# Nanobody variants against an HTH hxlR-type domain-containing protein

The target is an HTH hxlR-type domain-containing protein from Bacillota.

Target sequence: MYLNEFDATMKLIQGKWKIMILYELYESKTVRFNELQKYIEKISHKTLTNQLRELEQDQLIQRKIFKEVPPHVEYSLTESGQSMIPVLDVICNWGLEHISHDKIQRLLCNEE

Starting nanobody, numbered sequentially along the chain: QVQLVESGGGMVQPGGSLRLSCAASGFTVRYHRMHWVRRAPGKGPEWVSTIKPFRGRKSYADSVEGRFTISRDNAKNTLYLQMNSLKPEDTALYYCAKEILDPGSDEIDYWGQGTQVTVSS

Predicted complex (target, then binder):
Amino acid sequence: MYLNEFDATMKLIQGKWKIMILYELYESKTVRFNELQKYIEKISHKTLTNQLRELEQDQLIQRKIFKEVPPHVEYSLTESGQSMIPVLDVICNWGLEHISHDKIQRLLCNEE
Amino acid sequence: QVQLVESGGGMVQPGGSLRLSCAASGFTVRYHRMHWVRRAPGKGPEWVSTIKPFRGRKSYADSVEGRFTISRDNAKNTLYLQMNSLKPEDTALYYCAKEILDPGSDEIDYWGQGTQVTVSS
Repeated sequence: MYLNEFDATMKLIQGKWKIMILYELYESKTVRFNELQKYIEKISHKTLTNQLRELEQDQLIQRKIFKEVPPHVEYSLTESGQSMIPVLDVICNWGLEHISHDKIQRLLCNEE
Repeated sequence: QVQLVESGGGMVQPGGSLRLSCAASGFTVRYHRMHWVRRAPGKGPEWVSTIKPFRGRKSYADSVEGRFTISRDNAKNTLYLQMNSLKPEDTALYYCAKEILDPGSDEIDYWGQGTQVTVSS
């Protein structure tokens, strides 16, 4: 049970990694575990496994098994997960405007 | 209503340069995979370049890599293709294209009318 809408929403994306995972899945559409681990850098296998499990339980991402030899697994955003991205982009752009870039290690919504 | 309007085509000598523009309305270019696709006389469509949402990671067909640059201006909601070192084989009708958001598909849901590029002596 959540206190309010903010409490419910923020708990879906809390922590160091979940927002980065969601952004990468939006940009890449569908990725394998090891690709995602490579893109996020410095996330352990155990941590990424746990983050993906939580995101899947919260219905923000989906896991799909492909019948190949050898078989492989890919992750993608659900419709719900995709709908959250514009919200996160608004928050990110607010940060770009109001927070000194010297204080930010990696800019996620700034263009390359 | 979604619209894509290309411009900037024309005639140019081999080795010349052109910059194509694609003005978009009815959606936000920054949130979508956007493509340049060309159709040469007597040929089917050929993918040229892609820019991904947000950070704008880019990819190019082998035939244009090093010569063409895709970019966008999010304030103007406009996609660009800078074409340098143009060759006669680059002669084509150039389209910008918007990919659907569905992660299971790379289908194009909107195309522009195209802008003609002609490279000849």

All structures and binding changes described here are computed predictions, and none has been confirmed by measurement.

## CDR3 and CDR2 at the target surface

The first mutant is G104Y, in the binder's CDR3, where Gly104 makes no steady contact with the target. Carrying G104Y, the binder is predicted to bind better than the starting design, and the mutation is kept. Tyr104 lies against target Thr30 and Lys64 and hydrogen-bonds to Ser76, while binder Leu101 gains contact with target Tyr26. The added packing probably outweighs the backbone hydrogen bonds to target Lys29 that binder Ile100 and Asp102 give up.

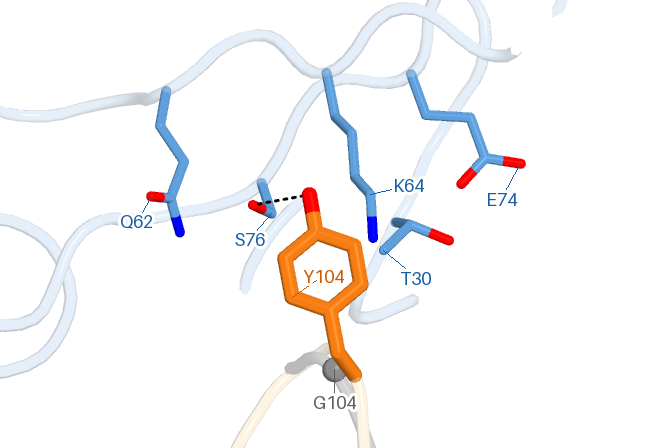
G104Y near target Thr30, Lys64 and Ser76, with the old side chain in gray, the new one in orange and target residues in blue. Throughout, dashed lines are the polar contacts of just the one model drawn; a bond that most other predictions lack is treated as absent in the text.

P53H changes a CDR2 proline that rests on target Tyr26. With this mutation, the binder is predicted to hold the target far more loosely than the best design so far, so Pro53 stays. His53 touches target Tyr26 and Glu27 and hydrogen-bonds to the Tyr26 backbone. Although other contacts also form, binder Phe54 leaves target Ile85, and binder Arg55 and Arg57 lose their salt bridges to target Glu24. The larger ring may push its neighbors out of place.

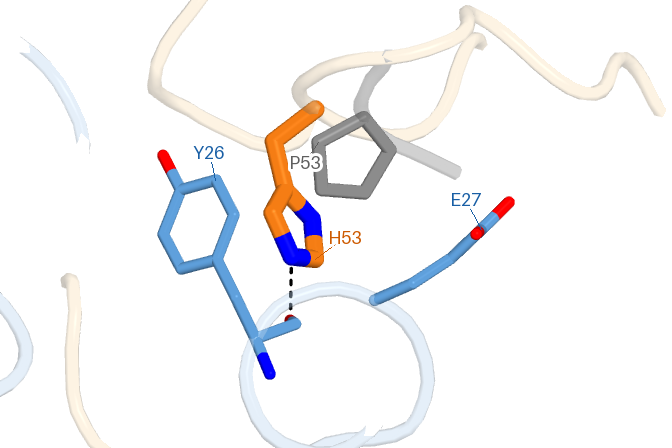
P53H beside target Tyr26 and Glu27.

R55Y replaces a CDR2 arginine that forms salt bridges with target Glu24 and Glu27, contacts Glu112, and sits near the like-charged Arg106. The variant's predicted affinity is far lower than that of the best design so far, and it is set aside. No reliable bound arrangement emerges, but a neutral ring plausibly suits this acidic patch less well than a flexible, positive side chain.

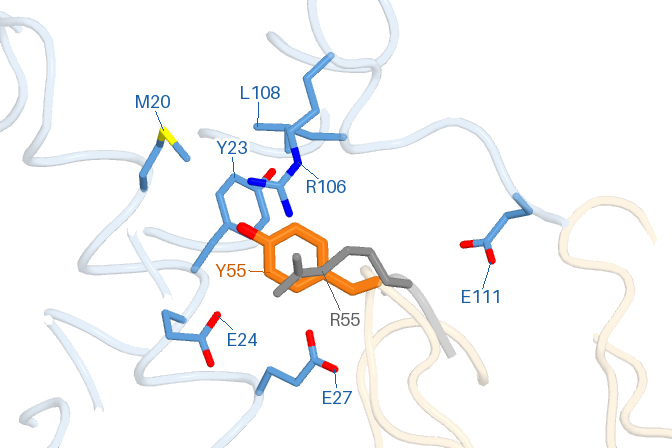
R55Y among target Tyr23, Glu24, Glu27 and Arg106.

P53T returns to the binder proline on target Tyr26. Carrying P53T, the binder is expected to bind better than the best design so far, and the mutation joins G104Y. Thr53 keeps the Tyr26 contact. Binder Lys52 now meets target Glu27 and binder Phe54 reaches target Cys109, while binder Arg30 and Asn74 let go of target Glu111. Threonine may fill about the same space as proline while allowing the backbone to settle more freely.

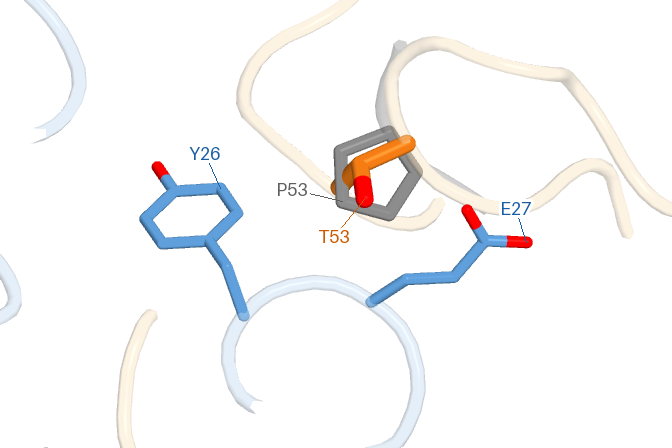
P53T beside target Tyr26 and Glu27.

## Around target Glu27 and Lys29

R33G removes a CDR1 side chain that hydrogen-bonds to the backbone of target Glu27 and lies along Lys29, despite their shared positive charge. For this mutant, modelled binding is far looser than for the best design so far, and Arg33 is retained. The complex cannot be modelled with confidence. Glycine has nothing with which to reach the target backbone, and it may also make the loop too mobile.

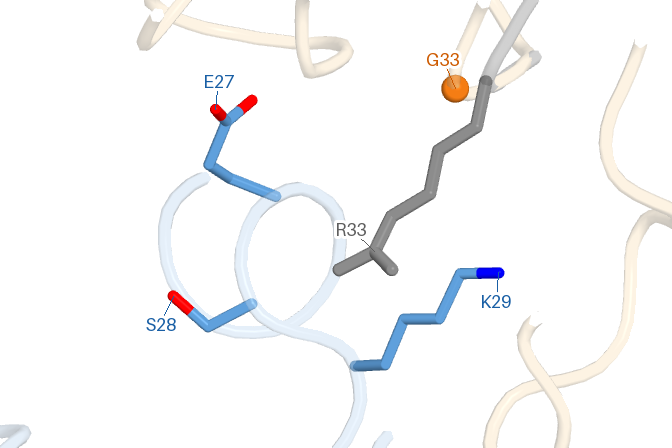
R33G near target Glu27, Ser28 and Lys29.

P103A alters a CDR3 proline that sits against target Lys29 and Ser76. Its computed affinity is lower than that of the best design so far, so the proline stays. Ala103 still touches Lys29 but no longer Ser76, and binder Phe54 loses target Cys109. The proline ring probably supplies both contact surface and a useful stiffness next to binder Tyr104.

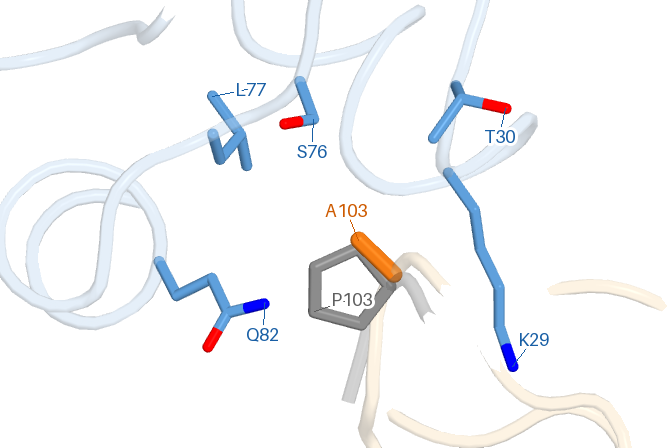
P103A near target Lys29, Thr30 and Ser76.

R57N changes a CDR2 arginine that pairs with target Glu24 and Glu27 and hydrogen-bonds to Ser28. Carrying R57N, the binder is predicted to bind worse than the best design so far, and the mutation is dropped. Asn57 only grazes target Glu112. Binder Arg30 and Asn74 regain target Glu111, but this apparently cannot make up for the charge and reach lost at position 57.

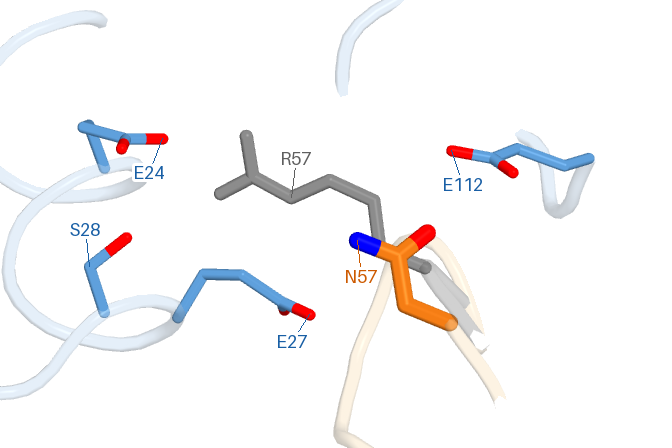
R57N with target Glu24, Glu27, Ser28 and Glu112.

R33Q puts a neutral amide in place of the binder arginine that contacts target Lys29 and the Glu27 backbone. Here the prediction is much looser binding than for the best design so far, which therefore stands. Gln33 makes only glancing contact with those residues, and binder Arg57 loses its salt bridge to target Glu24. Glutamine can donate hydrogen bonds, but this site seems to need arginine's length, its charge or both.

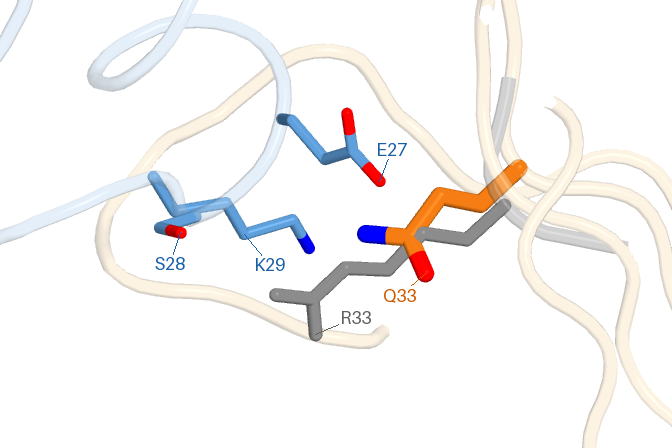
R33Q near target Glu27, Ser28 and Lys29.

## The target helices facing CDR1 and CDR2

Y31F removes the hydroxyl from a CDR1 tyrosine that lies on target Pro86 and Asp89, hydrogen-bonds to Asp89, and bonds through its backbone to Tyr26. The variant's predicted affinity is about the same as that of the best design so far, and Tyr31 is kept. Phe31 preserves the packing and the backbone bond. The hydroxyl's bond thus appears to add little, perhaps because water is an equally good partner for the aspartate.

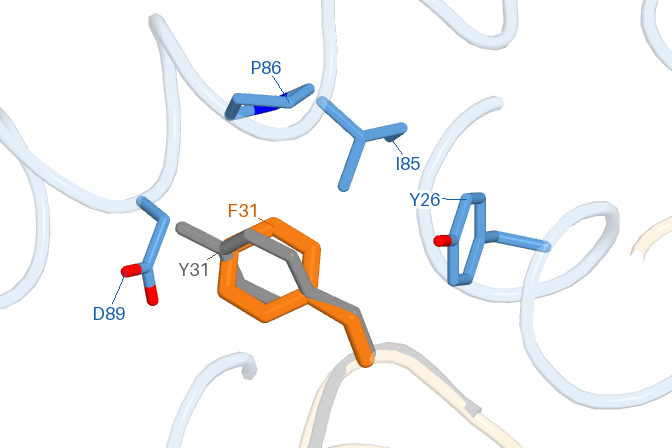
Y31F near target Tyr26, Pro86 and Asp89.

R55L revisits binder Arg55, which in the current model pairs with target Glu24 and hydrogen-bonds to Tyr39. Carrying R55L, the binder is expected to bind worse than the best design so far, so the arginine remains. Leu55 nestles against target Tyr23, Glu24 and Glu27, and the CDR2 backbone gains hydrogen bonds to Glu27. However, the salt bridge is gone and binder Tyr31 loses target Asp89. The new contacts seem an incomplete substitute for charge pairing.

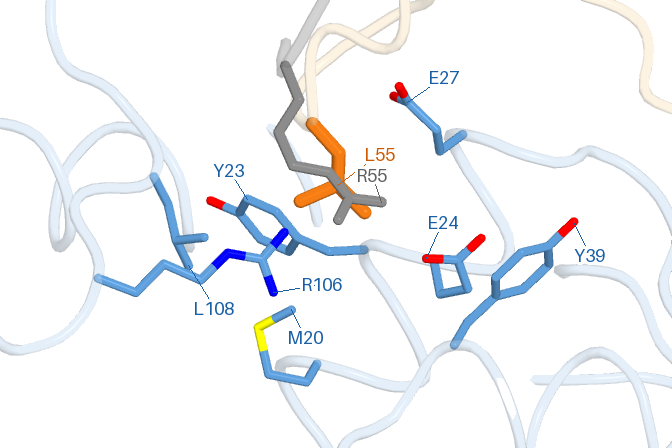
R55L among target Tyr23, Glu24, Glu27 and Tyr39.

R33E reverses the charge of the binder arginine beside target Lys29 and the Glu27 backbone. With glutamate here, computed binding is far looser than for the best design so far, and the mutant is discarded. There is no dependable structure to inspect. An acid might look like a natural partner for the lysine, but it cannot donate a hydrogen bond to a backbone carbonyl, and target Glu27 may repel it.

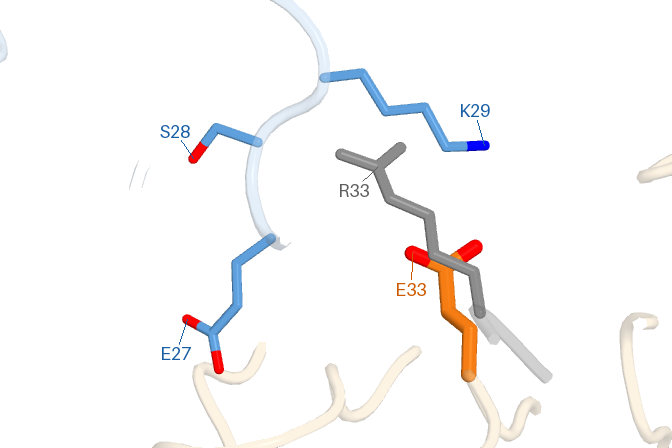
R33E near target Glu27, Ser28 and Lys29.

T53R places a long, charged side chain where binder Thr53 touches target Tyr26. Predicted affinity falls far below that of the best design so far, and Thr53 stays. The binder cannot be placed on the target with any certainty. Taken together with the histidine mutant, this suggests that position 53 has little room, even for a positive residue near target acids.

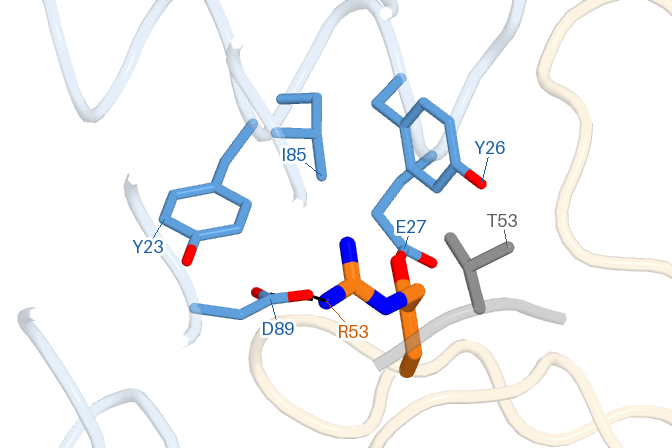
T53R with target Tyr23, Tyr26, Glu27 and Ile85.

R30W exchanges a CDR1 arginine, salt-bridged to target Asp89, for tryptophan. Carrying R30W, the binder is predicted to bind far worse than the best design so far, and the mutation is not kept. Modelling gives no trustworthy complex. The lost charge pair is a likely cause, though the bulk of the indole ring could also matter.

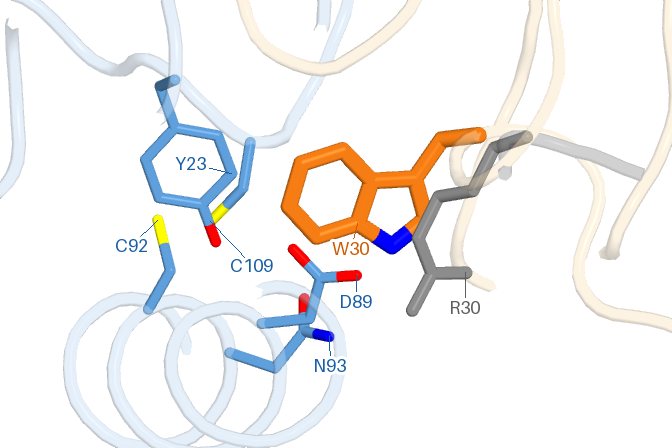
R30W near target Asp89, Asn93 and Cys109.

Y31N swaps the binder's aromatic ring on target Pro86 and Asp89 for a small amide. This binder is modelled to hold the target far more loosely than the best design so far, so Tyr31 remains. Asn31 keeps the backbone bond to target Tyr26 and still touches Pro86, but loses Asp89. Binder Arg57 also releases target Glu24 and Ser28. Since phenylalanine is tolerated, the ring is probably what counts here.

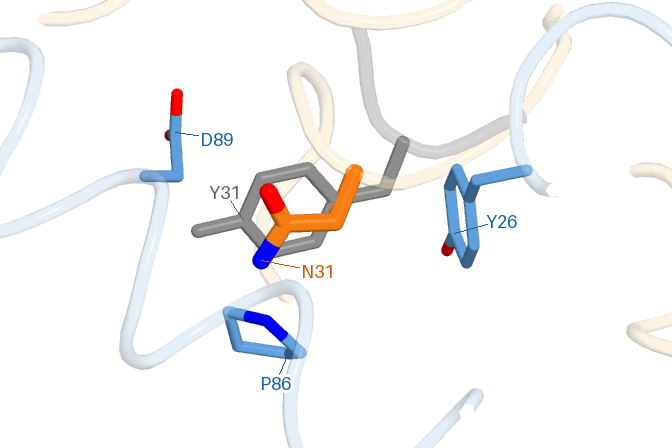
Y31N near target Tyr26, Pro86 and Asp89.

T53A trims the binder threonine that rests on target Tyr26. The variant's expected affinity is lower than that of the best design so far, and threonine is retained. Ala53 still touches Tyr26, and binder Lys52 loses target Glu27 while other contacts appear, so the contacts do not clearly explain the result. Alanine may simply fill the space less well.

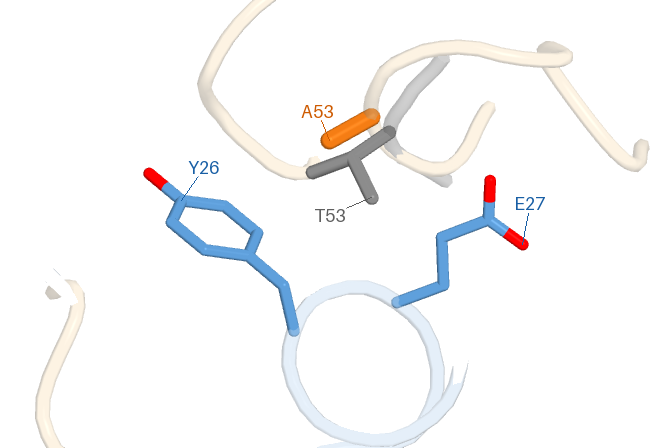
T53A beside target Tyr26 and Glu27.

F54L changes a CDR2 phenylalanine that contacts target Tyr23, Tyr26, Ile85, Asp89 and Cys109. Carrying F54L, the binder is predicted to bind better than the best design so far, and the mutation is kept. Leu54 holds on to Tyr23, Tyr26 and Ile85. Binder Arg30 regains target Glu111, and binder Arg55 meets target Cys109 and the Glu112 backbone, although the binder's Lys52 and Arg57 lose contacts with target Glu27 and Ser28, respectively. Leucine may fill the hydrophobic patch while leaving room for the target's C-terminal tail.

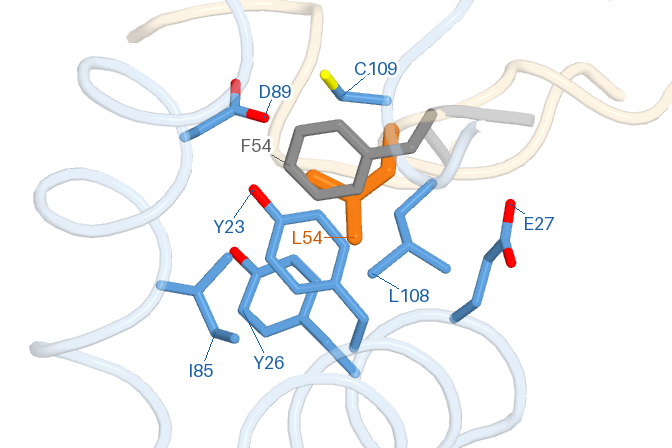
F54L among target Tyr23, Tyr26, Ile85, Asp89 and Cys109.

## The whole interface

The best design overall is P53T+F54L+G104Y. It is predicted to bind far better than the starting nanobody, and its interface is modelled with confidence.

Final sequence: QVQLVESGGGMVQPGGSLRLSCAASGFTVRYHRMHWVRRAPGKGPEWVSTIKTLRGRKSYADSVEGRFTISRDNAKNTLYLQMNSLKPEDTALYYCAKEILDPYSDEIDYWGQGTQVTVSS

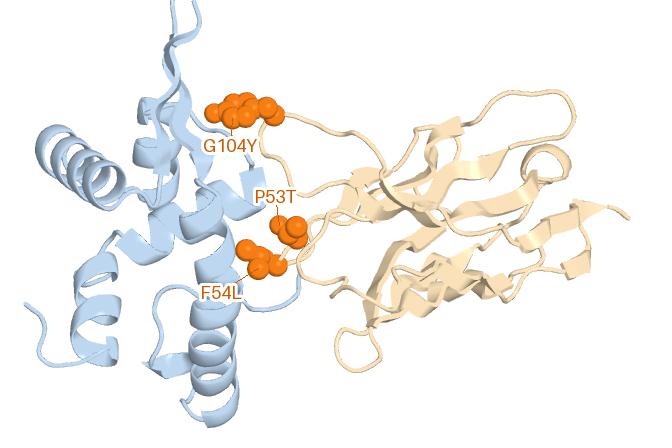
The final complex, with the target in pale blue, the binder in pale orange and the side chains that differ from the start as orange spheres.

The predictions favor a binder that closely covers target Tyr23, Tyr26, Ile85 and Pro86. That means an aromatic ring at binder position 31, with or without its hydroxyl, a compact threonine at 53, and leucine rather than phenylalanine at 54. In CDR3, they favor proline at 103 and tyrosine at 104, which extend the interface across target Lys29, Thr30, Lys64 and Ser76.

Around this packing, the predictions favor arginines at binder positions 30, 55 and 57, facing the acidic residues of the target's helices and tail, and at 33, reaching the backbone of target Glu27. They argue against giving up these arginines, against a small polar residue at 31, against bulk at 53, and against trimming 53 or 103 to alanine.